# A helical minibinder against a DUF5675 family protein

The surface in question belongs to a DUF5675 family protein from Hymenobacter. It is assembled from strands, loops and helical segments, and it mixes several lysines and a few acidic groups with aromatic and aliphatic side chains.

Target sequence: MTKAELELRRHAPAHGGILGELFLNGTFVCYTLERVGVAIPADVYQVLLNVSPKFRKLMPLLVGPRVPAKWGVRLHCGTKPADSDACVLVGLAQLPAQPKIYKSVEAFERLMGLLIGFEAITLTVR

The binder has 75 residues, with two helices joined by a loop.

Starting sequence: MTPTEADMALYQDLAAMYADLQRLKAKKERMLRRNEGSEIAGSIRTEIRWIEGDMASNLEFMAEAVERMEARARQ

Backbone model:
Amino acid sequence: MTKAELELRRHAPAHGGILGELFLNGTFVCYTLERVGVAIPADVYQVLLNVSPKFRKLMPLLVGPRVPAKWGVRLHCGTKPADSDACVLVGLAQLPAQPKIYKSVEAFERLMGLLIGFEAITLTVR
Amino acid sequence: MTPTEADMALYQDLAAMYADLQRLKAKKERMLRRNEGSEIAGSIRTEIRWIEGDMASNLEFMAEAVERMEARARQ
Repeated sequence: MTKAELELRRHAPAHGGILGELFLNGTFVCYTLERVGVAIPADVYQVLLNVSPKFRKLMPLLVGPRVPAKWGVRLHCGTKPADSDACVLVGLAQLPAQPKIYKSVEAFERLMGLLIGFEAITLTVR
Repeated sequence: MTPTEADMALYQDLAAMYADLQRLKAKKERMLRRNEGSEIAGSIRTEIRWIEGDMASNLEFMAEAVERMEARARQ
């Protein structure tokens, strides 16, 4: 299969954060966390795997009509809403009331392992 | 399960995760030493920074669980 279809299913915002679930071709991958007020719009994004200048690491870049590549919005590691400046944070487990996620490095490694083999990747944010 | 029992179980899970993160950090630090000056050193340093952030977050959650348990014991 040469195309990956990621889907981010957001929960209702609460306490400054937006928890969600990330699916790849219909299969659950990890939990997500975003910050209220700066999160990217619901839309379909192209996902480019390239080196982040900020993190000096191969990472997924999200590009869409309202989110240009130069803004550097990515899927990456973090545990609380304040760790996100529009980026989508990933984790293997969550604490909904906070909100927080954790096992973020492990989630990132899993996600990259799943994506690296695809020629084209899209992310639908709901 | 009582709220205090749930907080104790959470604390124990977080402590186990912290130990796992310490092991991962040590592994990445060894890799960094073997790769100083190379192009991948920056990527390894980023991973170490992320692991350190995850460890700090675990300590925060553990401290919060302890505080809840202590507060209930004072009632």

Every structure and every effect on binding described here is computed rather than measured. Each design is compared with its parent, the best design up to that point, and mutations always refer to the binder.

## Design 1: positions 60 and 61

E to H at position 60 and F to R at position 61, both in helix 2, have as their predicted consequence a loss in complex formation. Neither this design nor the starting one can be placed reliably on the target, so contacts cannot explain the difference.

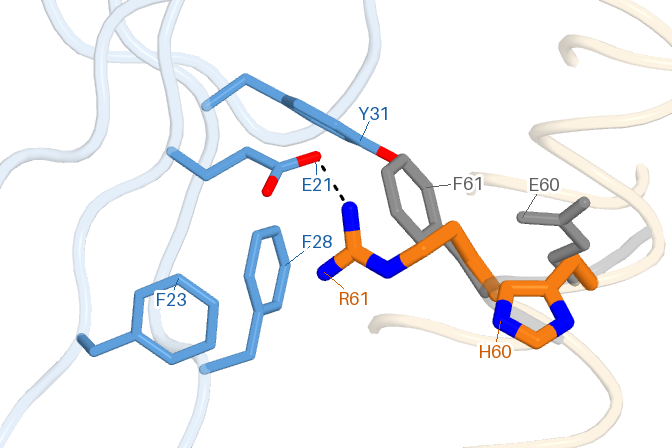
Positions 60 (E to H) and 61 (F to R) with target E21, F23, F28 and Y31, the parent overlaid on the new pose; old side chains are gray, new ones orange and target residues blue. The close-ups each come from a single predicted structure, whose polar contacts are dashed; the text follows the consensus of the predictions, so the two can differ.

## Design 2: positions 28, 42, 51 and 60

K to R at position 28 in helix 1, with G to A at 42, I to F at 51 and E to Q at 60 in helix 2, pushes predicted binding downward. Again there is no trustworthy arrangement to interpret.

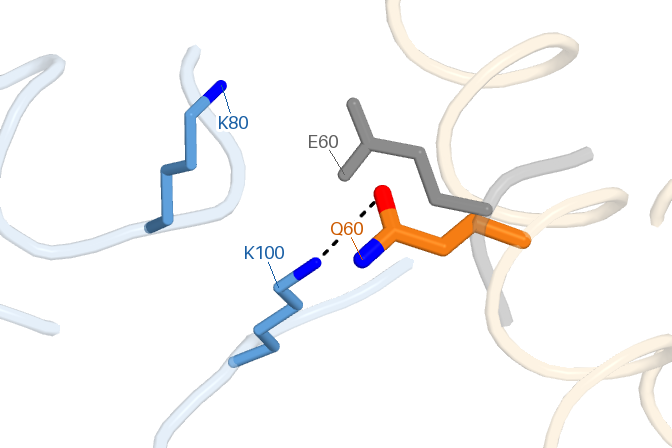
E to Q at position 60, with target K80 and K100.

## Design 3: positions 47, 54, 61 and 64

Against the parent, the combination of E to I at position 47, D to L at 54, F to M at 61 and E to R at 64 likely loses on computed binding. Helix 2 gives up three acids, but with its placement still uncertain, the cause is unknown.

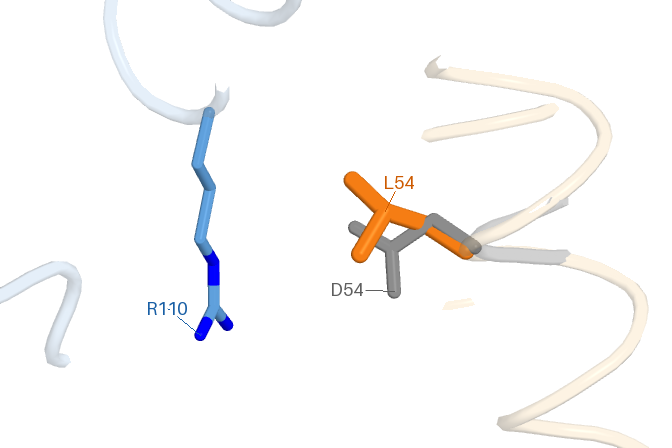
D to L at position 54, with target R110, the parent overlaid on the new pose.

## Design 4: positions 17 and 57

What M to N at position 17 and S to D at position 57 do is boost predicted binding greatly. A well-defined complex now appears. In helix 1, N17 rests against target K103. In helix 2, D57 hydrogen-bonds to target T79 and forms a salt bridge with target K80, although it also approaches the like charge of target D83.

Both polar side chains plausibly suit a lysine-rich surface, but their contributions cannot be separated. This design becomes the parent.

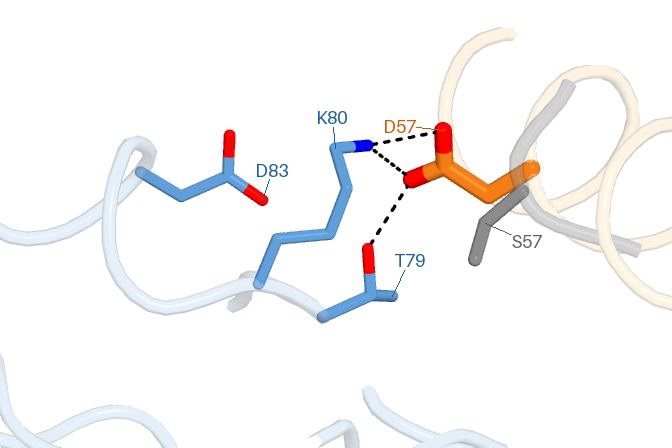
S to D at position 57, with target T79, K80 and D83.

## Design 5: positions 13, 39, 46 and 51

For D to V at position 13, E to I at 39, T to L at 46 and I to V at 51, the predicted consequence is a large loss in complex formation. The binder no longer has a reliable placement.

In the parent, D13 of helix 1 hydrogen-bonds to target Y102 and pairs with target K103. In helix 2, T46 hydrogen-bonds to the backbone of target F55, I51 touches target V105, and E39 has no steady partner. Valine and leucine cannot make side-chain hydrogen bonds, which may explain the loss.

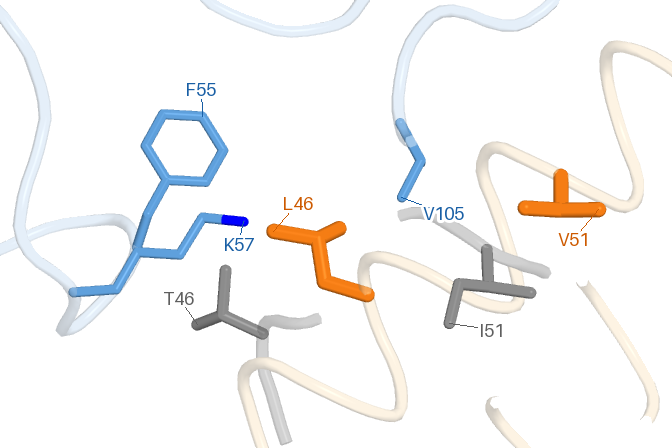
T to L at position 46 and I to V at 51, with target F55, K57 and V105.

## Design 6: positions 13 and 28

D to Y at position 13 and K to A at position 28 push modelled binding sharply downward, leaving the complex ill-defined. K28 in helix 1 only grazes target E109, so suspicion falls on position 13, where a bulky, neutral tyrosine cannot replace the salt bridge to target K103.

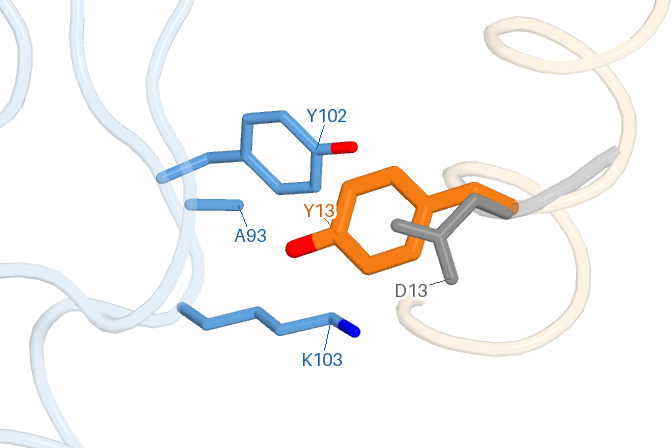
D to Y at position 13, with target A93, Y102 and K103, the variant overlaid on the parent's pose.

## Design 7: positions 10, 47, 57 and 61

Against the parent, a design with L to F at position 10, E to A at 47, D to L at 57 and F to L at 61 likely loses heavily on computed binding. F10 in helix 1 keeps leucine's partners, target L95 and Y102. A47 and L57 forfeit salt bridges to target K57 and K80 respectively, and L61 no longer reaches target T79, K80 or K100.

New contacts form, including L57 with target K100 and Y102, but they apparently do not repay these losses.

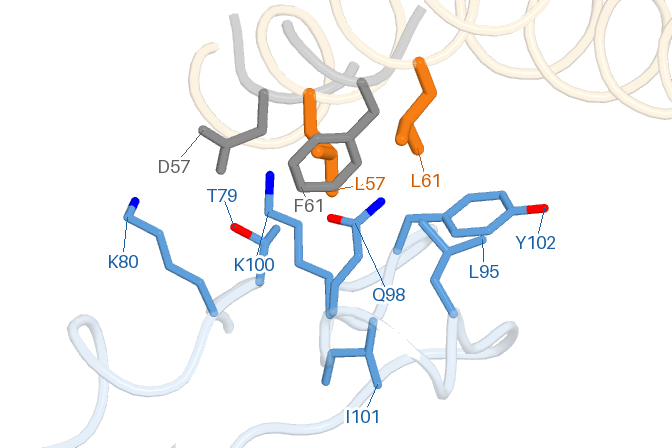
D to L at position 57 and F to L at 61, with target T79, K80, L95, K100 and Y102.

## Design 8: positions 47, 54, 60 and 64

What E to A at position 47, D to A at 54, E to K at 60 and E to Q at 64 do is reduce predicted binding severely. No dependable complex remains. In the parent, E47 and E64 pair with target K57 and K100, D54 hydrogen-bonds to the backbone of target V105, and E60 brushes target K80 and K100. Removing four acids and adding a lysine probably spoils the charge match along helix 2.

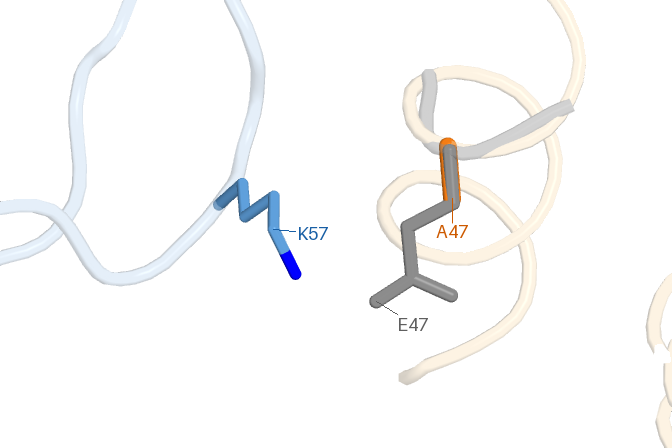
E to A at position 47, with target K57, the variant overlaid on the parent's pose.

## Design 9: positions 24 and 61

L to K at position 24 and F to Q at position 61 bring a large predicted loss in complex formation. K24 in helix 1 gains a salt bridge to target E109, which leucine only skims. Q61 contacts target L95 and K100 but lacks the ring's contacts with target T79, K80 and Y102. A backbone hydrogen bond between binder S43 and target R56 also disappears. These losses may outweigh the new ion pair.

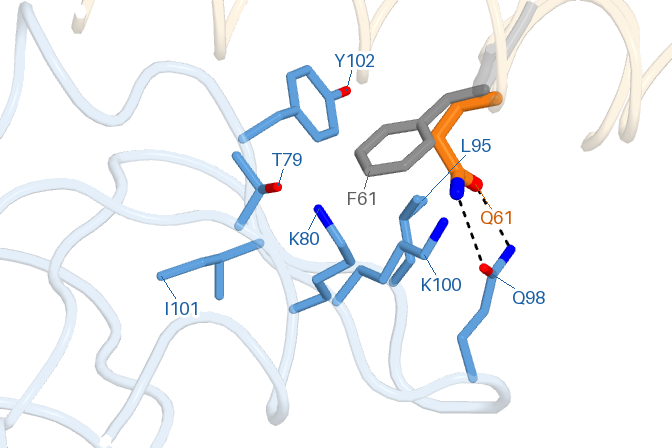
F to Q at position 61, with target T79, K80, L95, K100 and Y102.

## Design 10: positions 54 and 61

D to E at position 54 and F to Y at position 61 push predicted binding upward. Whereas D54 hydrogen-bonds only to the backbone of target V105, E54, one methylene longer, reaches the backbone of target K103, S104 and V105. Y61 gives up contact with target K80 and Y102, but stays against target T79 and K100 and adds a hydrogen bond to that threonine. Binder L21 also meets target V105.

The richer hydrogen bonding is a plausible cause, and both mutations are carried forward.

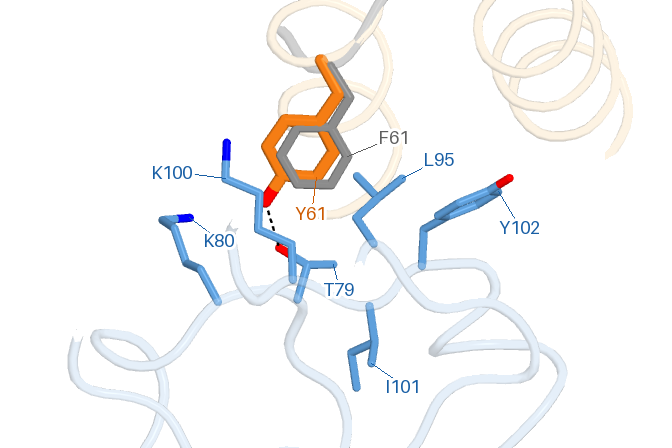
F to Y at position 61, with target T79, K80, L95, K100 and Y102.

## Design 11: positions 14 and 61

Against the parent, L to V at position 14 with Y to E at position 61 likely loses by a wide margin on modelled binding. V14 in helix 1 still touches target Y102. E61 forms a salt bridge with target K100 but abandons target T79, suggesting that a complementary charge is a poor substitute for the ring.

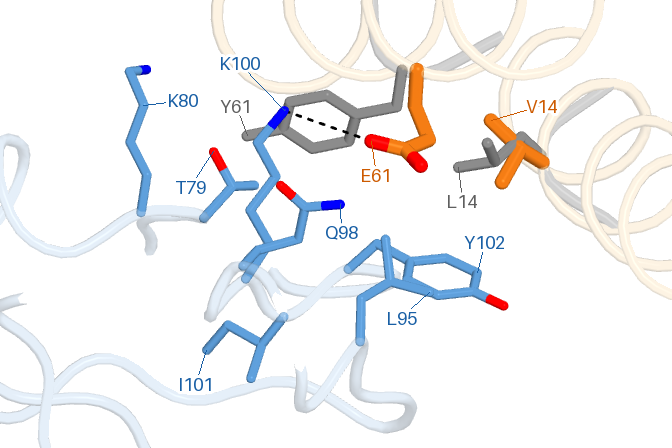
L to V at position 14 and Y to E at 61, with target T79, L95, K100 and Y102.

## Design 12: positions 46 and 57

What T to W at position 46 and D to L at position 57 do is cut predicted binding steeply. W46 shifts the hydrogen bond from the backbone of target F55 to that of target K54, and leaves target K57. L57 merely grazes target I101, losing aspartate's links to target T79 and K80, and binder Y61 no longer lies against that threonine. Either mutation could be responsible.

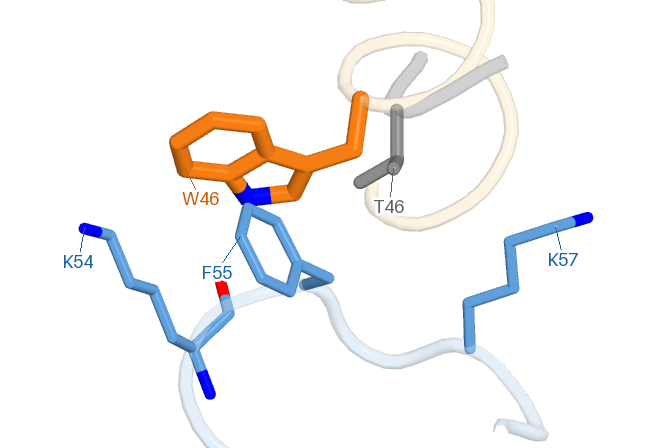
T to W at position 46, with target K54, F55 and K57.

## Design 13: positions 17 and 54

For N to D at position 17 and E to T at position 54, the computed consequence is a large loss in complex formation. The binder's placement becomes uncertain. Threonine is probably too short to reproduce glutamate's hydrogen bonds to the backbone of target K103 through V105. An acid at 17 might seem suited to neighboring target K103, but its own effect cannot be read here.

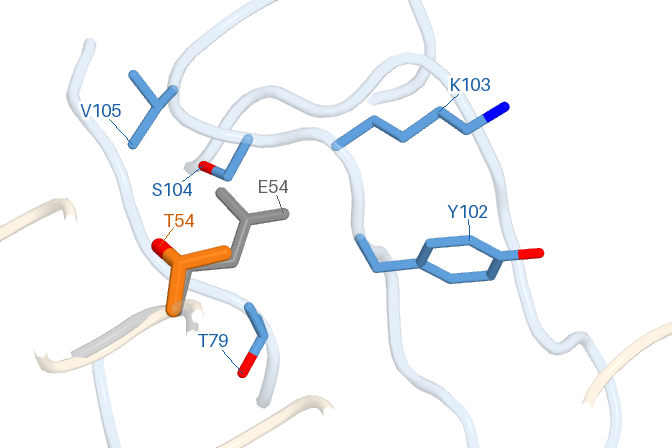
E to T at position 54, with target K103, S104 and V105, the variant overlaid on the parent's pose.

## Design 14: positions 54, 57, 61 and 64

Together, E to D at position 54, D to Y at 57, Y to F at 61 and E to D at 64 push predicted binding far downward. D54 and F61 undo design 10 and surrender its added hydrogen bonds. Y57 hydrogen-bonds to target D83 but has no charge to offer target K80, and the shorter D64 loses the salt bridge to target K100. Several setbacks probably add up.

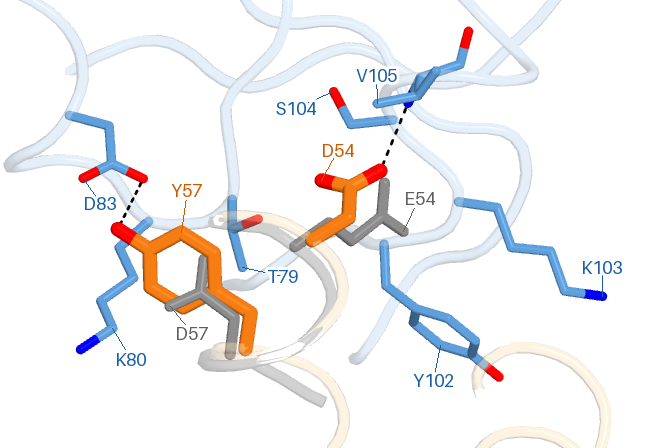
E to D at position 54 and D to Y at 57, with target T79, K80, D83, K103, S104 and V105.

## Design 15: positions 24, 35, 36 and 47

Against the parent, the set of L to R at position 24, N to T at 35, E to R at 36 and E to D at 47 likely wins on computed binding. R24 replaces leucine's glancing contacts, lying against target E106 and pairing with target E109. D47 keeps the salt bridge to target K57 without glutamate's close approach to target E109.

Loop residues 35 and 36 have no steady partner before or after, though nearby binder S38 gains a backbone hydrogen bond to target R56. Better charge matching around target E109 is a reasonable inference. All four mutations pass into the parent.

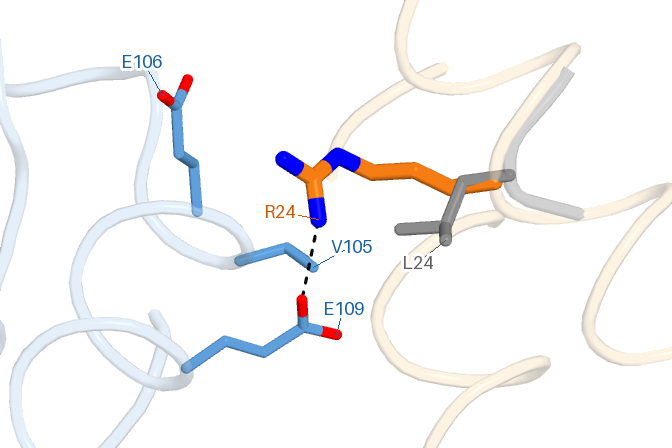
L to R at position 24, with target V105, E106 and E109.

## Design 16: positions 38 and 57

What S to R at position 38 and D to S at position 57 do, basically, is leave predicted binding as it was. R38 in helix 2 retains the backbone hydrogen bond to target R56 while bringing a like charge near it. S57 keeps the hydrogen bond to target T79, shedding both the attraction to target K80 and the repulsion from target D83, which may roughly cancel. The parent is retained.

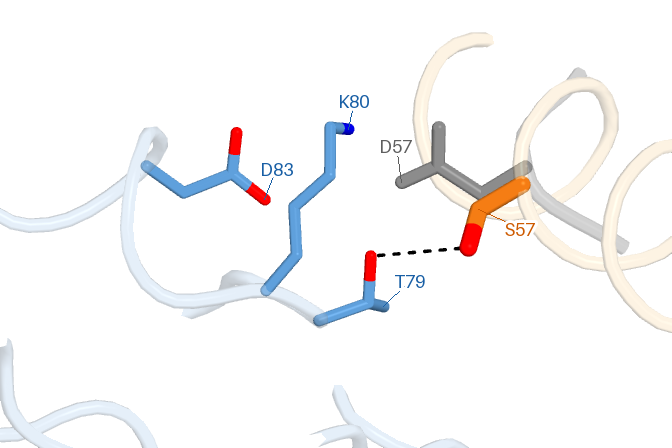
D to S at position 57, with target T79, K80 and D83.

## Design 17: positions 39 and 51

E to Y at position 39 and I to M at position 51 make essentially no difference to predicted complex formation. Y39 lies against target V51 and R56, where glutamate only brushes the arginine, and M51 touches target V105 as isoleucine does. Binder S43 loses its hydrogen bond to target K57, perhaps offsetting the added packing. Neither mutation is kept.

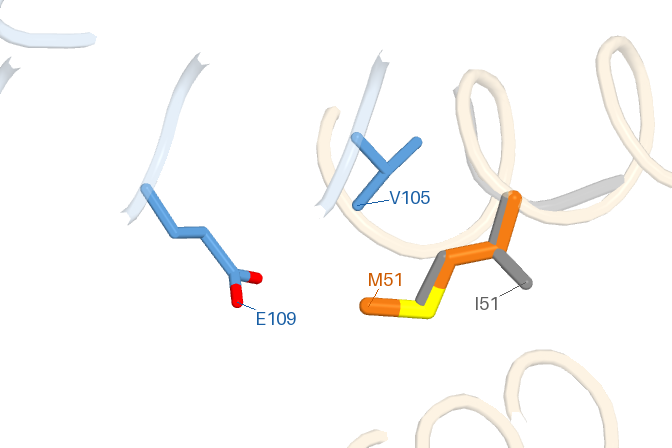
I to M at position 51, with target V105 and E109.

## The resulting complex

Design 15 is the best overall, with a confidently modelled interface and far better predicted binding than the start. It carries N17, R24, T35, R36, D47, E54, D57 and Y61.

Final sequence: MTPTEADMALYQDLAANYADLQRRKAKKERMLRRTRGSEIAGSIRTDIRWIEGEMADNLEYMAEAVERMEARARQ

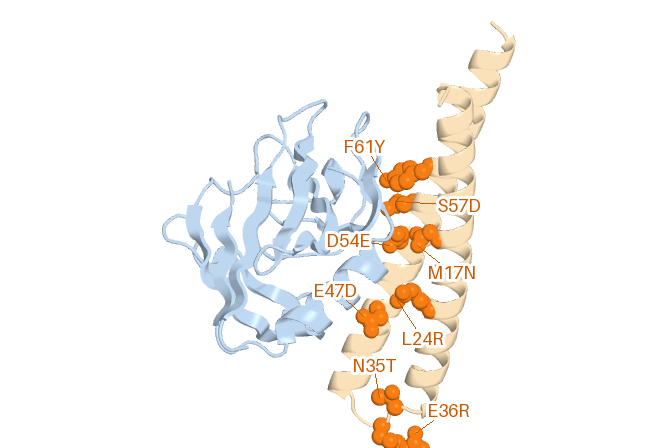
The final complex, with the target pale blue, the binder pale orange and side chains that differ from the start as orange spheres.

## What this target wants from a binder

The predictions favor a helix 2 that combines acids with aromatic rings. Binder D47, D57 and E64 meet target K57, K80 and K100 respectively, while glutamate at 54 has the reach to engage the target backbone. Position 57 appears to suit a small hydrogen-bonding partner for target T79, with serine tolerated in the mature interface. Position 61 favors a ring, tyrosine in the best design. Binder T46 holds the backbone of target F55, and binder W50 nestles among target F55, K57, M59, C77 and F108, although no mutation tests it.

On helix 1, the favored arrangement sets D13 and N17 beside target K103, and R24 beside target E106 and E109. Leucines at 10 and 14 cover target Y102, while L21 joins a hydrophobic side chain at 51 on target V105.

The predictions disfavor stripping acids from helix 2, shortening 54, removing the ring at 61, or placing hydrophobic or bulky residues at 13, 46 and 57. Because every design changes several residues at once, each of these preferences remains an inference.